Side-chain replacements in an antibody Fv against a Streptomyces SsgA family protein

The starting design is an antibody Fv, a pair of heavy and light variable domains, directed at an SsgA family sporulation and cell division regulator from Streptomyces. All structures and outcomes here are computed predictions, unverified by measurement.

Target sequence: MTTSRFTPNGFVLSSVTTVPTAGGPLKVMVVSMASASLTDYRLSTHDSPGRLALSADRLDLGGNVLLYLTRLSGCVEGVFCVTFTPDKLPMPPVIPPGVFLTRVEAEQALVTSDSIVARSLRLRAEPSPP

Starting design: VH: QVQLQESGPGLVKPSETLSLTCTVSGFSVSNYFLHWVRQAPGKGLEWLGVINGEGNTQYNTPFTSRLTISVDTSKNQFSLKLSSVTAADTAVYYCARMYLGVFDHWGQGTLVTVSS VL: EIVLTQSPDFQSVTPKEKVTITCRASQSVSTVLHWYQQKPDQSPKLLIKHATTLESGIPSRFSGSGSGTDFTLTINSLEAEDAATYYCQQFYTFPLTFGQGTKLEIK

A model of the two together, with the target as the first chain:
Amino acid sequence: MTTSRFTPNGFVLSSVTTVPTAGGPLKVMVVSMASASLTDYRLSTHDSPGRLALSADRLDLGGNVLLYLTRLSGCVEGVFCVTFTPDKLPMPPVIPPGVFLTRVEAEQALVTSDSIVARSLRLRAEPSPP
Amino acid sequence: QVQLQESGPGLVKPSETLSLTCTVSGFSVSNYFLHWVRQAPGKGLEWLGVINGEGNTQYNTPFTSRLTISVDTSKNQFSLKLSSVTAADTAVYYCARMYLGVFDHWGQGTLVTVSS
Amino acid sequence: EIVLTQSPDFQSVTPKEKVTITCRASQSVSTVLHWYQQKPDQSPKLLIKHATTLESGIPSRFSGSGSGTDFTLTINSLEAEDAATYYCQQFYTFPLTFGQGTKLEIK
């Protein structure tokens, strides 16, 4: 998943856990937030034989947002770039009000929220990378 | 089963260092943010600070000069040291686990009395 | 620092009545506000998380509402076992802070 601008509200890095997968247990970060907005949202999935790409000009997540991630990277206020993993957790575990991230990349994202509102939602099939 | 248990001396003399250990089971201290909270007799709850599995800490402002929180991942424990104590530091001390921005599990608490 | 101010500080209540406890934040905490119950000589117990979500195992007579700066904990039909001190707590930004507490006693 990528977004050019991620603006969370009430972002809390909660814990590290494992989720079962076909390849065995996968270590993930668990992140919660009250809401978030994402600009130029893109999600690519791997399935055999190809990839599906979901994109939107804007994605708004509302209420009880949960993210399950193996990696999160981005640039705080467009300047200071960071990468978080289950083995390298940040301190503090919260993002202050009004802070946004640019050039955001996240891996193994699972998202749940009470509402998801997309602007200009598109779905495409893409060729598999070699 | 998730459990947290505070241990340490119940009586500390003024000007000395208060030292407590939280022993946890049912989860790894390396996977959670772990907190200390205290409650003076008849008073409300006061957050002291937090530690992660890498040993990074953040403390409540009044305690930054006196408080040290540490973690021992091999023993699945984390600890609190509060230096230069006075009678104002008499309280029940709790360790707590954070999950999804809440304290979902608390220890039973241990009373520490600061008295000559 | 975000100051949480609860009201009332103390209330003596009759069983089966509705009880309302408020928590006001000095600045917005969005929905990242939680309610704990503490009975005498016990550790705090989570009741309501994220302003409105009832914790598993908590009786449905408890409910929470609000966002931003104004929050309410409601007990719709008070039981004798609900005599306790109630705290709101914000996890929106550091330092983490608690309200001063609201003590409920049964008449």

Numbering runs sequentially along each chain, without an antibody scheme. The heavy chain lies against a target strand, with hydrogen bonds from the backbone of heavy Asn31 to target Val16 and from that of heavy Leu100 to target Ser14. Heavy Phe33 bridges this strand and a proline-rich target loop running from Lys88 to Pro97. The light chain meets the same loop through Phe91, Tyr92 and Phe94, and also reaches target Asn9, Gly10 and Val12. Each variant is made from, and compared with, the best design so far, called the reference.

1. Heavy M98Q replaces a CDR-H3 methionine that rests against target Val12, Ser14 and Pro93. Predicted binding rises, and the variant becomes the reference. Heavy Gln98 hydrogen-bonds to the backbone of target Leu13. Further hydrogen bonds appear between heavy Asn52 and the backbone of target Leu89, and between the backbone of heavy Gly101 and target Ser14. Glutamine has about the reach of methionine but ends in an amide, which probably satisfies a backbone group that methionine leaves unpaired.

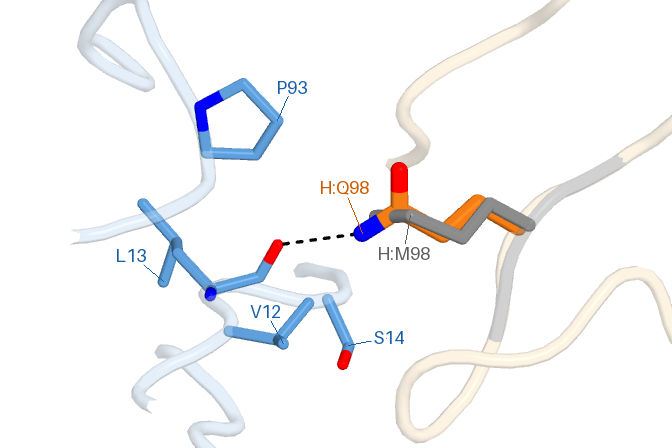
Heavy M98Q, with the old side chain in gray, the new one in orange, and target Val12, Leu13, Ser14 and Pro93 in blue. Dashes in these pictures mark polar contacts in a single prediction; only those that persist from model to model count as bonds in the text.

2. Light F94Y adds a hydroxyl to a CDR-L3 ring that lies against target Pro92, Pro93 and Val94. Carrying it, the Fv is predicted to bind far worse than the reference, so phenylalanine stays. No reliable pose emerges from which to read new contacts. A plausible explanation is that this nonpolar stretch offers the hydroxyl neither room nor a partner.

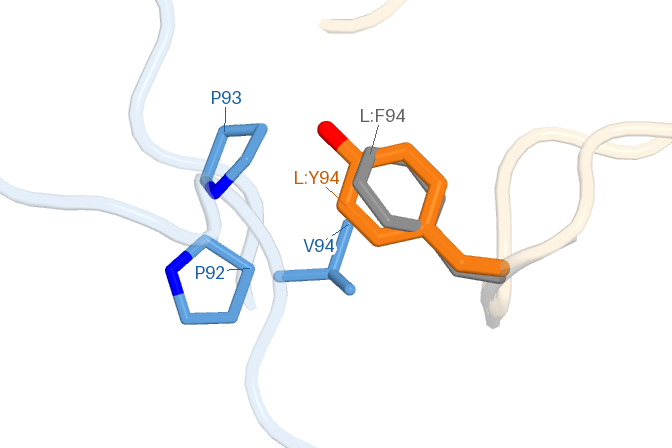
Light F94Y, with the variant laid onto the reference pose beside target Pro92, Pro93 and Val94.

3. Light V32L lengthens a CDR-L1 side chain that only grazes target Gly10 and Ala34. With leucine in place, the Fv outperforms the reference in predicted binding, and the replacement is carried forward. Light Leu32 now settles against target Gly10. Glycine leaves its backbone open to approach, and the longer side chain probably fills the space above it. The gain comes even though heavy Tyr99 loses its packing with target Ser15 and heavy Gly101 its hydrogen bond to target Ser14.

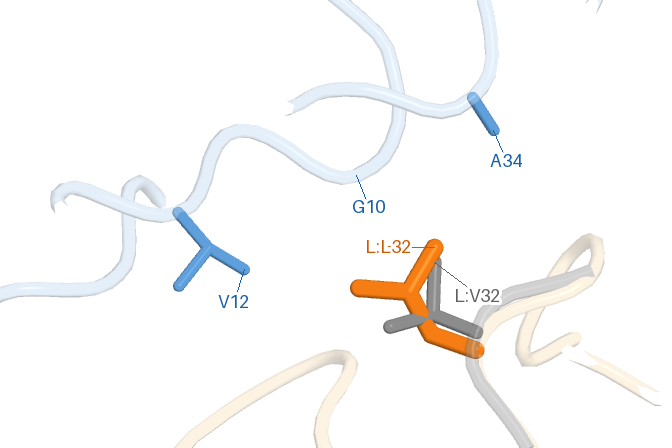
Light V32L beside target Gly10, Val12 and Ala34.

4. Heavy N52D turns an amide into a carboxylate in CDR-H2, where the asparagine hydrogen-bonds to the backbone of target Leu89 and touches target Met91. In the modelled complex, this variant binds far less favorably than the reference and is set aside. The pose shifts, leaving heavy Asp52 in faint contact with target Ser15 and Val16. Heavy Asn31 and Tyr32 lose their hold on those two residues, while heavy Phe33, Glu54 and Leu100 gain contacts with target Ser14, Lys27 and Ser32, respectively. A charged aspartate side chain cannot donate a hydrogen bond to a backbone carbonyl, which may be why so similar a shape fails here.

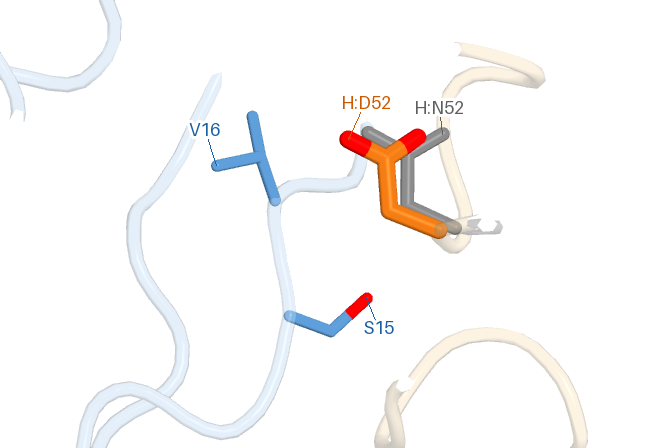
Heavy N52D, with the reference binder laid onto the new pose near target Ser15 and Val16.

5. Light F94W enlarges the ring that meets target Pro92, Pro93 and Val94. Computed binding trails that of the reference by a wide margin, and the replacement is dropped. Light Trp94 still contacts target Pro93 and Val94 but no longer packs against target Pro92. Since tyrosine also fares badly, the site seems to require the size and shape of phenylalanine, and being aromatic is not enough.

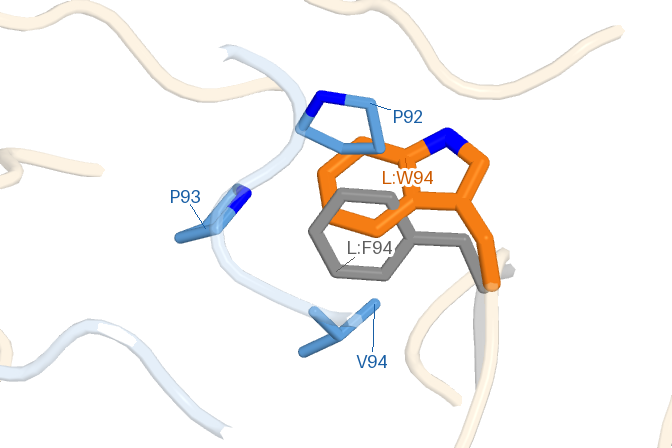
Light F94W beside target Pro92, Pro93 and Val94.

6. Heavy Q58K puts a positive charge at a CDR-H2 position that, in the reference, just brushes target Met91 and Pro92. Put simply, the Fv is expected to stick about as tightly as before, and the reference stands. Heavy Lys58 makes only glancing contact with target Met91. Both side chains are long and flexible, and at the rim their polar ends can probably stay in water.

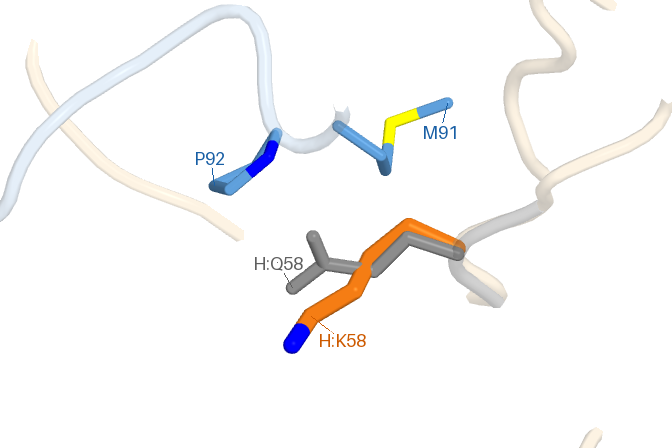
Heavy Q58K near target Met91 and Pro92.

7. Heavy F33Q substitutes a polar amide for the CDR-H1 ring that contacts target Leu13, Leu89, Met91 and Pro93. Predicted binding drops steeply, so the ring is retained. The variant cannot be placed on the target with confidence. Glutamine likely lacks the broad nonpolar face needed to cover both the strand and the loop.

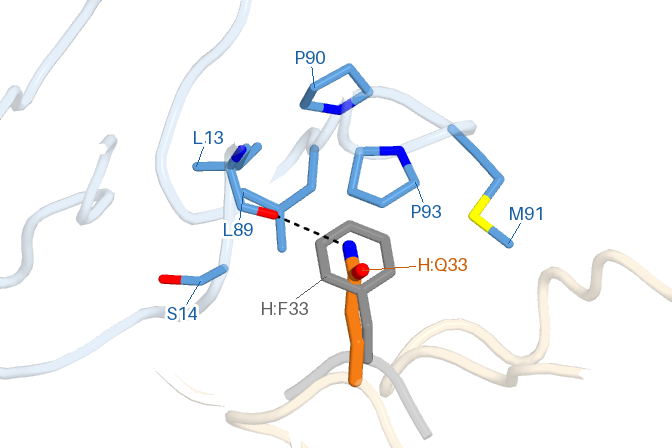
Heavy F33Q among target Leu13, Ser14, Leu89, Pro90, Met91 and Pro93.

8. Light S30R and light L32Q change CDR-L1 together, where the serine hydrogen-bonds to target Asn9 and the leucine covers target Gly10. Carrying both, the Fv is predicted to bind far worse than the reference, and neither is kept. Its pose is too uncertain to interpret. Arginine may crowd the serine's site, or glutamine may be too polar for the leucine's, but the two effects cannot be separated.

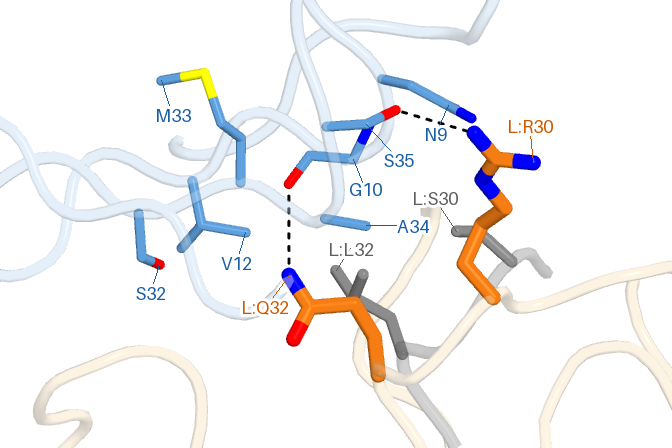
Light S30R and L32Q near target residues including Asn9, Gly10, Val12 and Ala34.

9. Light L32D replaces the leucine over target Gly10 with a short acidic side chain. With aspartate in place, the Fv greatly underperforms the reference in predicted binding, so leucine remains. No dependable pose results. This replacement stands alone and so shows that the position itself is sensitive. The likely costs are lost nonpolar contact and the stripping of water from a charge with no partner.

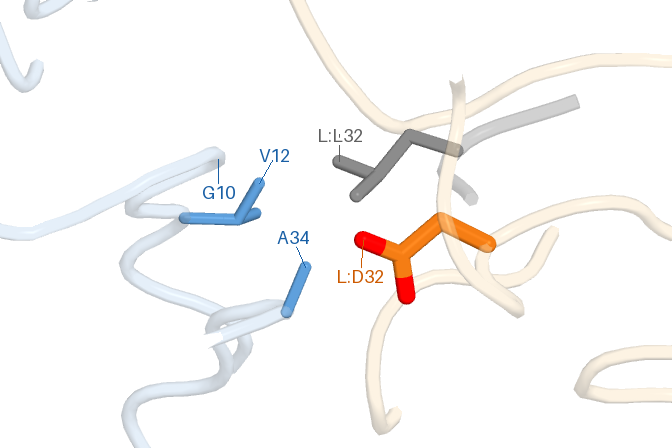
Light L32D beside target Gly10, Val12 and Ala34.

10. Heavy Y32T exchanges a CDR-H1 ring that leans on target Ser15 for a small branched side chain. As modelled, the variant binds far less favorably than the reference and is discarded. It has no well-defined position on the target. Threonine may be too short to reach the strand, and the ring may also support its own loop, since the one lost contact hardly explains so large an effect.

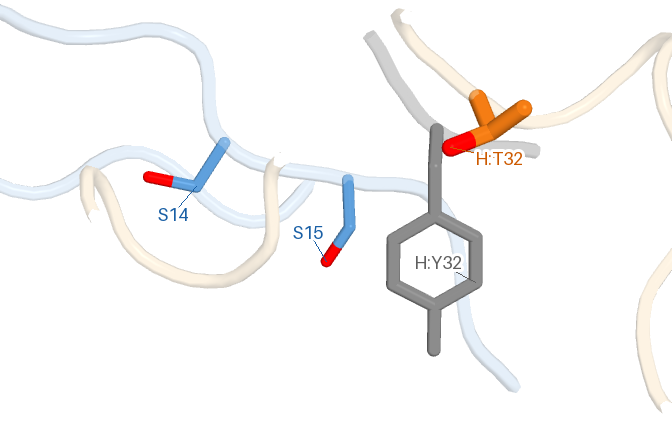
Heavy Y32T beside target Ser14 and Ser15.

11. Light L32I and light Y92F move a branch point and remove a hydroxyl. The leucine covers target Gly10, while the tyrosine hydrogen-bonds to target Asn9 and lies against target Asn9, Gly10 and Pro97. Computed binding falls far behind that of the reference, which is unchanged. Light Ile32 only skims target Gly10 and Ala34, much as valine does, and light Phe92 keeps target Gly10 and Pro97 but loses Asn9. Either loss, or their combination, could be responsible.

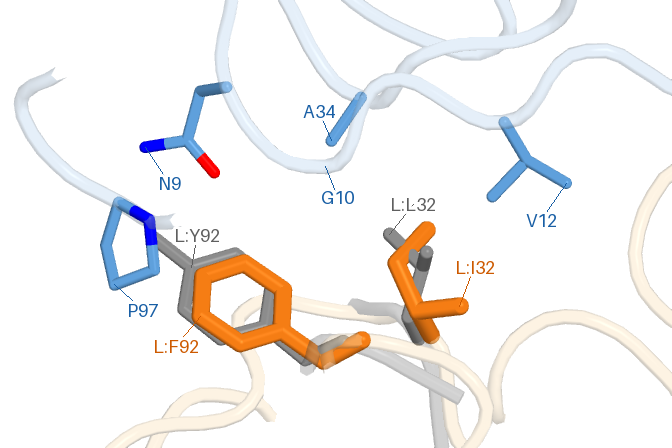
Light L32I and Y92F with target Asn9, Gly10, Val12, Ala34 and Pro97.

12. Light T31S removes a methyl group from a CDR-L1 residue that scarcely reaches target Ala34. In short, the Fv is expected to hold on much as before, and the reference keeps threonine. Light Ser31 makes the same marginal contact, which suggests that the methyl contributes little.

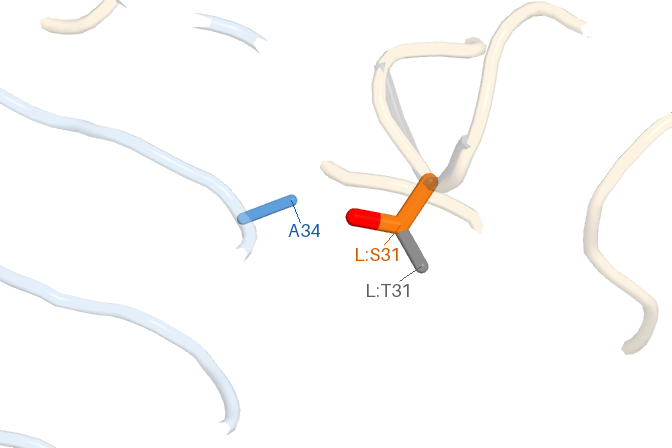
Light T31S near target Ala34.

13. Heavy F33P puts proline in place of the ring lying among target Leu13, Leu89, Met91 and Pro93. Predicted binding falls sharply, and phenylalanine again stays. There is no trustworthy pose. Proline is largely nonpolar, but it is short and restricts the backbone. Taken with the glutamine variant, this points to loss of the large ring as the shared problem.

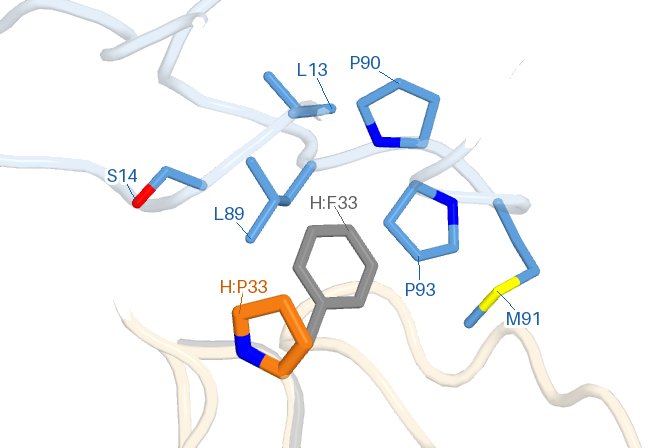
Heavy F33P, with the variant laid onto the reference pose among target Leu13, Ser14, Leu89, Pro90, Met91 and Pro93.

14. Heavy N56D and heavy G101T alter CDR-H2 and CDR-H3 at once. The asparagine rests on target Met91, and the glycine hardly meets target Val12. Carrying both replacements, the Fv is predicted to bind better than the reference and takes its place. Heavy Asp56 keeps the contact with target Met91, while heavy Thr101 now packs against target Val12. Filling space beside that valine is a plausible source of the gain, but neither replacement is tested alone, so the credit belongs to the pair.

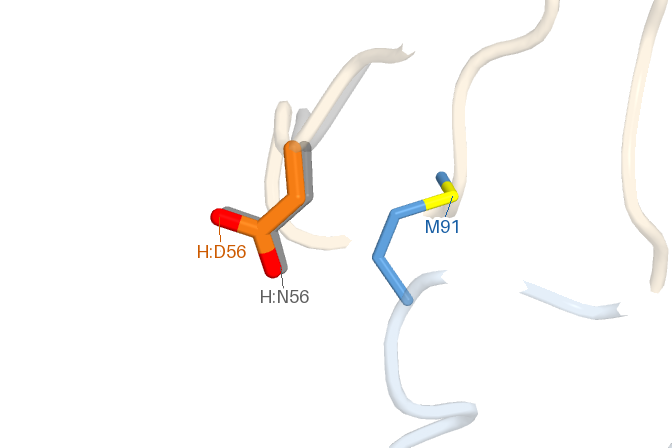
Heavy N56D beside target Met91.

15. Light Y92M puts a flexible nonpolar chain where tyrosine hydrogen-bonds to target Asn9 and contacts target Asn9, Gly10 and Pro97. With methionine in place, the Fv roughly matches the reference in predicted binding, and tyrosine is retained. Light Met92 keeps target Gly10 and Pro97 but gives up Asn9, while heavy Leu100 gains contact with target Ser32. The hydrogen bond thus appears dispensable, or at least can be offset. That cautions against blaming its loss alone for variant 11.

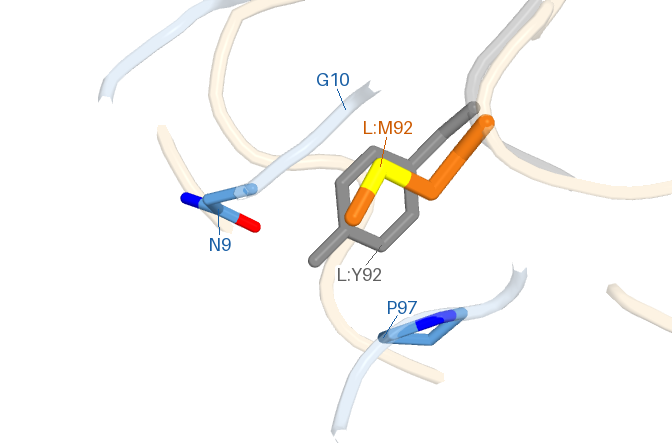
Light Y92M beside target Asn9, Gly10 and Pro97.

16. Heavy D56E lengthens the acid resting on target Met91, and heavy Y99F removes the hydroxyl from a ring only loosely touching target Ser14 and Ser15. In the modelled complex, the variant binds about as favorably as the reference and is not adopted. Heavy Glu56 and Phe99 make essentially the same contacts as their predecessors. Unless opposing effects cancel, neither the acid's length nor the hydroxyl matters much.

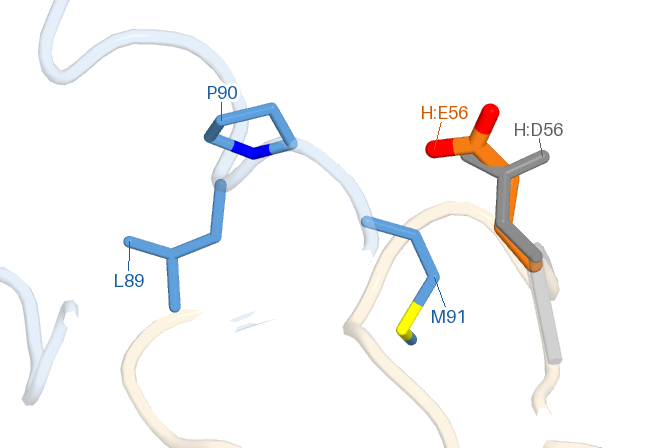
Heavy D56E near target Leu89, Pro90 and Met91.

17. Heavy I51W brings a bulky ring to a CDR-H2 position that has only slight contact with target Met91. Computed binding lags far behind that of the reference, so isoleucine stays. No reliable pose is found, and the old contact does not explain the loss. This position commonly faces into the antibody domain, so tryptophan may distort the loop that presents heavy Val50 and Asn52 to the target.

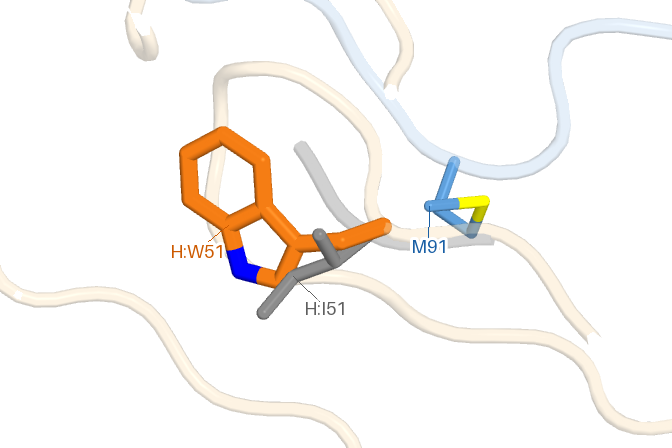
Heavy I51W, with the variant laid onto the reference pose near target Met91.

The best design overall is variant 14, which carries heavy N56D, M98Q and G101T together with light V32L. It is predicted to bind far better than the starting design, and its interface is modelled with confidence.

Final design: VH: QVQLQESGPGLVKPSETLSLTCTVSGFSVSNYFLHWVRQAPGKGLEWLGVINGEGDTQYNTPFTSRLTISVDTSKNQFSLKLSSVTAADTAVYYCARQYLTVFDHWGQGTLVTVSS VL: EIVLTQSPDFQSVTPKEKVTITCRASQSVSTLLHWYQQKPDQSPKLLIKHATTLESGIPSRFSGSGSGTDFTLTINSLEAEDAATYYCQQFYTFPLTFGQGTKLEIK

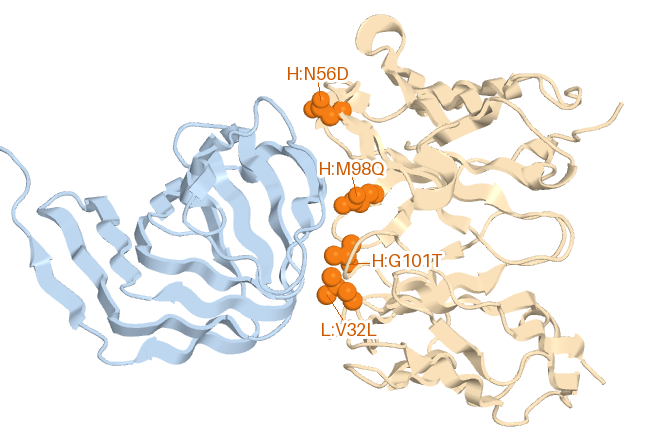
The whole final complex, with the target in pale blue, the binder in pale orange and the side chains that differ from the start as orange spheres.

The predictions favor a binder that hydrogen-bonds to the target strand from Val12 to Val16 while covering the proline-rich loop with closely fitting nonpolar groups. Along the strand, they favor glutamine at heavy 98 for the backbone of target Leu13 and tyrosine at heavy 32 against target Ser15, alongside the backbone hydrogen bonds of heavy Asn31 and Leu100. On the loop, they favor phenylalanine at heavy 33 and light 94, with asparagine at heavy 52 as a likely donor to the backbone of target Leu89. Leucine at light 32 suits the patch at target Gly10 and Ala34, and heavy Asp56 and Thr101 are favored as a pair.

Heavy 58 and light 31 tolerate the replacements tried, as do heavy 56 and 99 when changed conservatively together, and light 92 accepts methionine. The predictions argue against removing the rings at heavy 32 and 33, enlarging the ring at light 94, placing an acid at heavy 52 or light 32, and putting a bulky ring at heavy 51.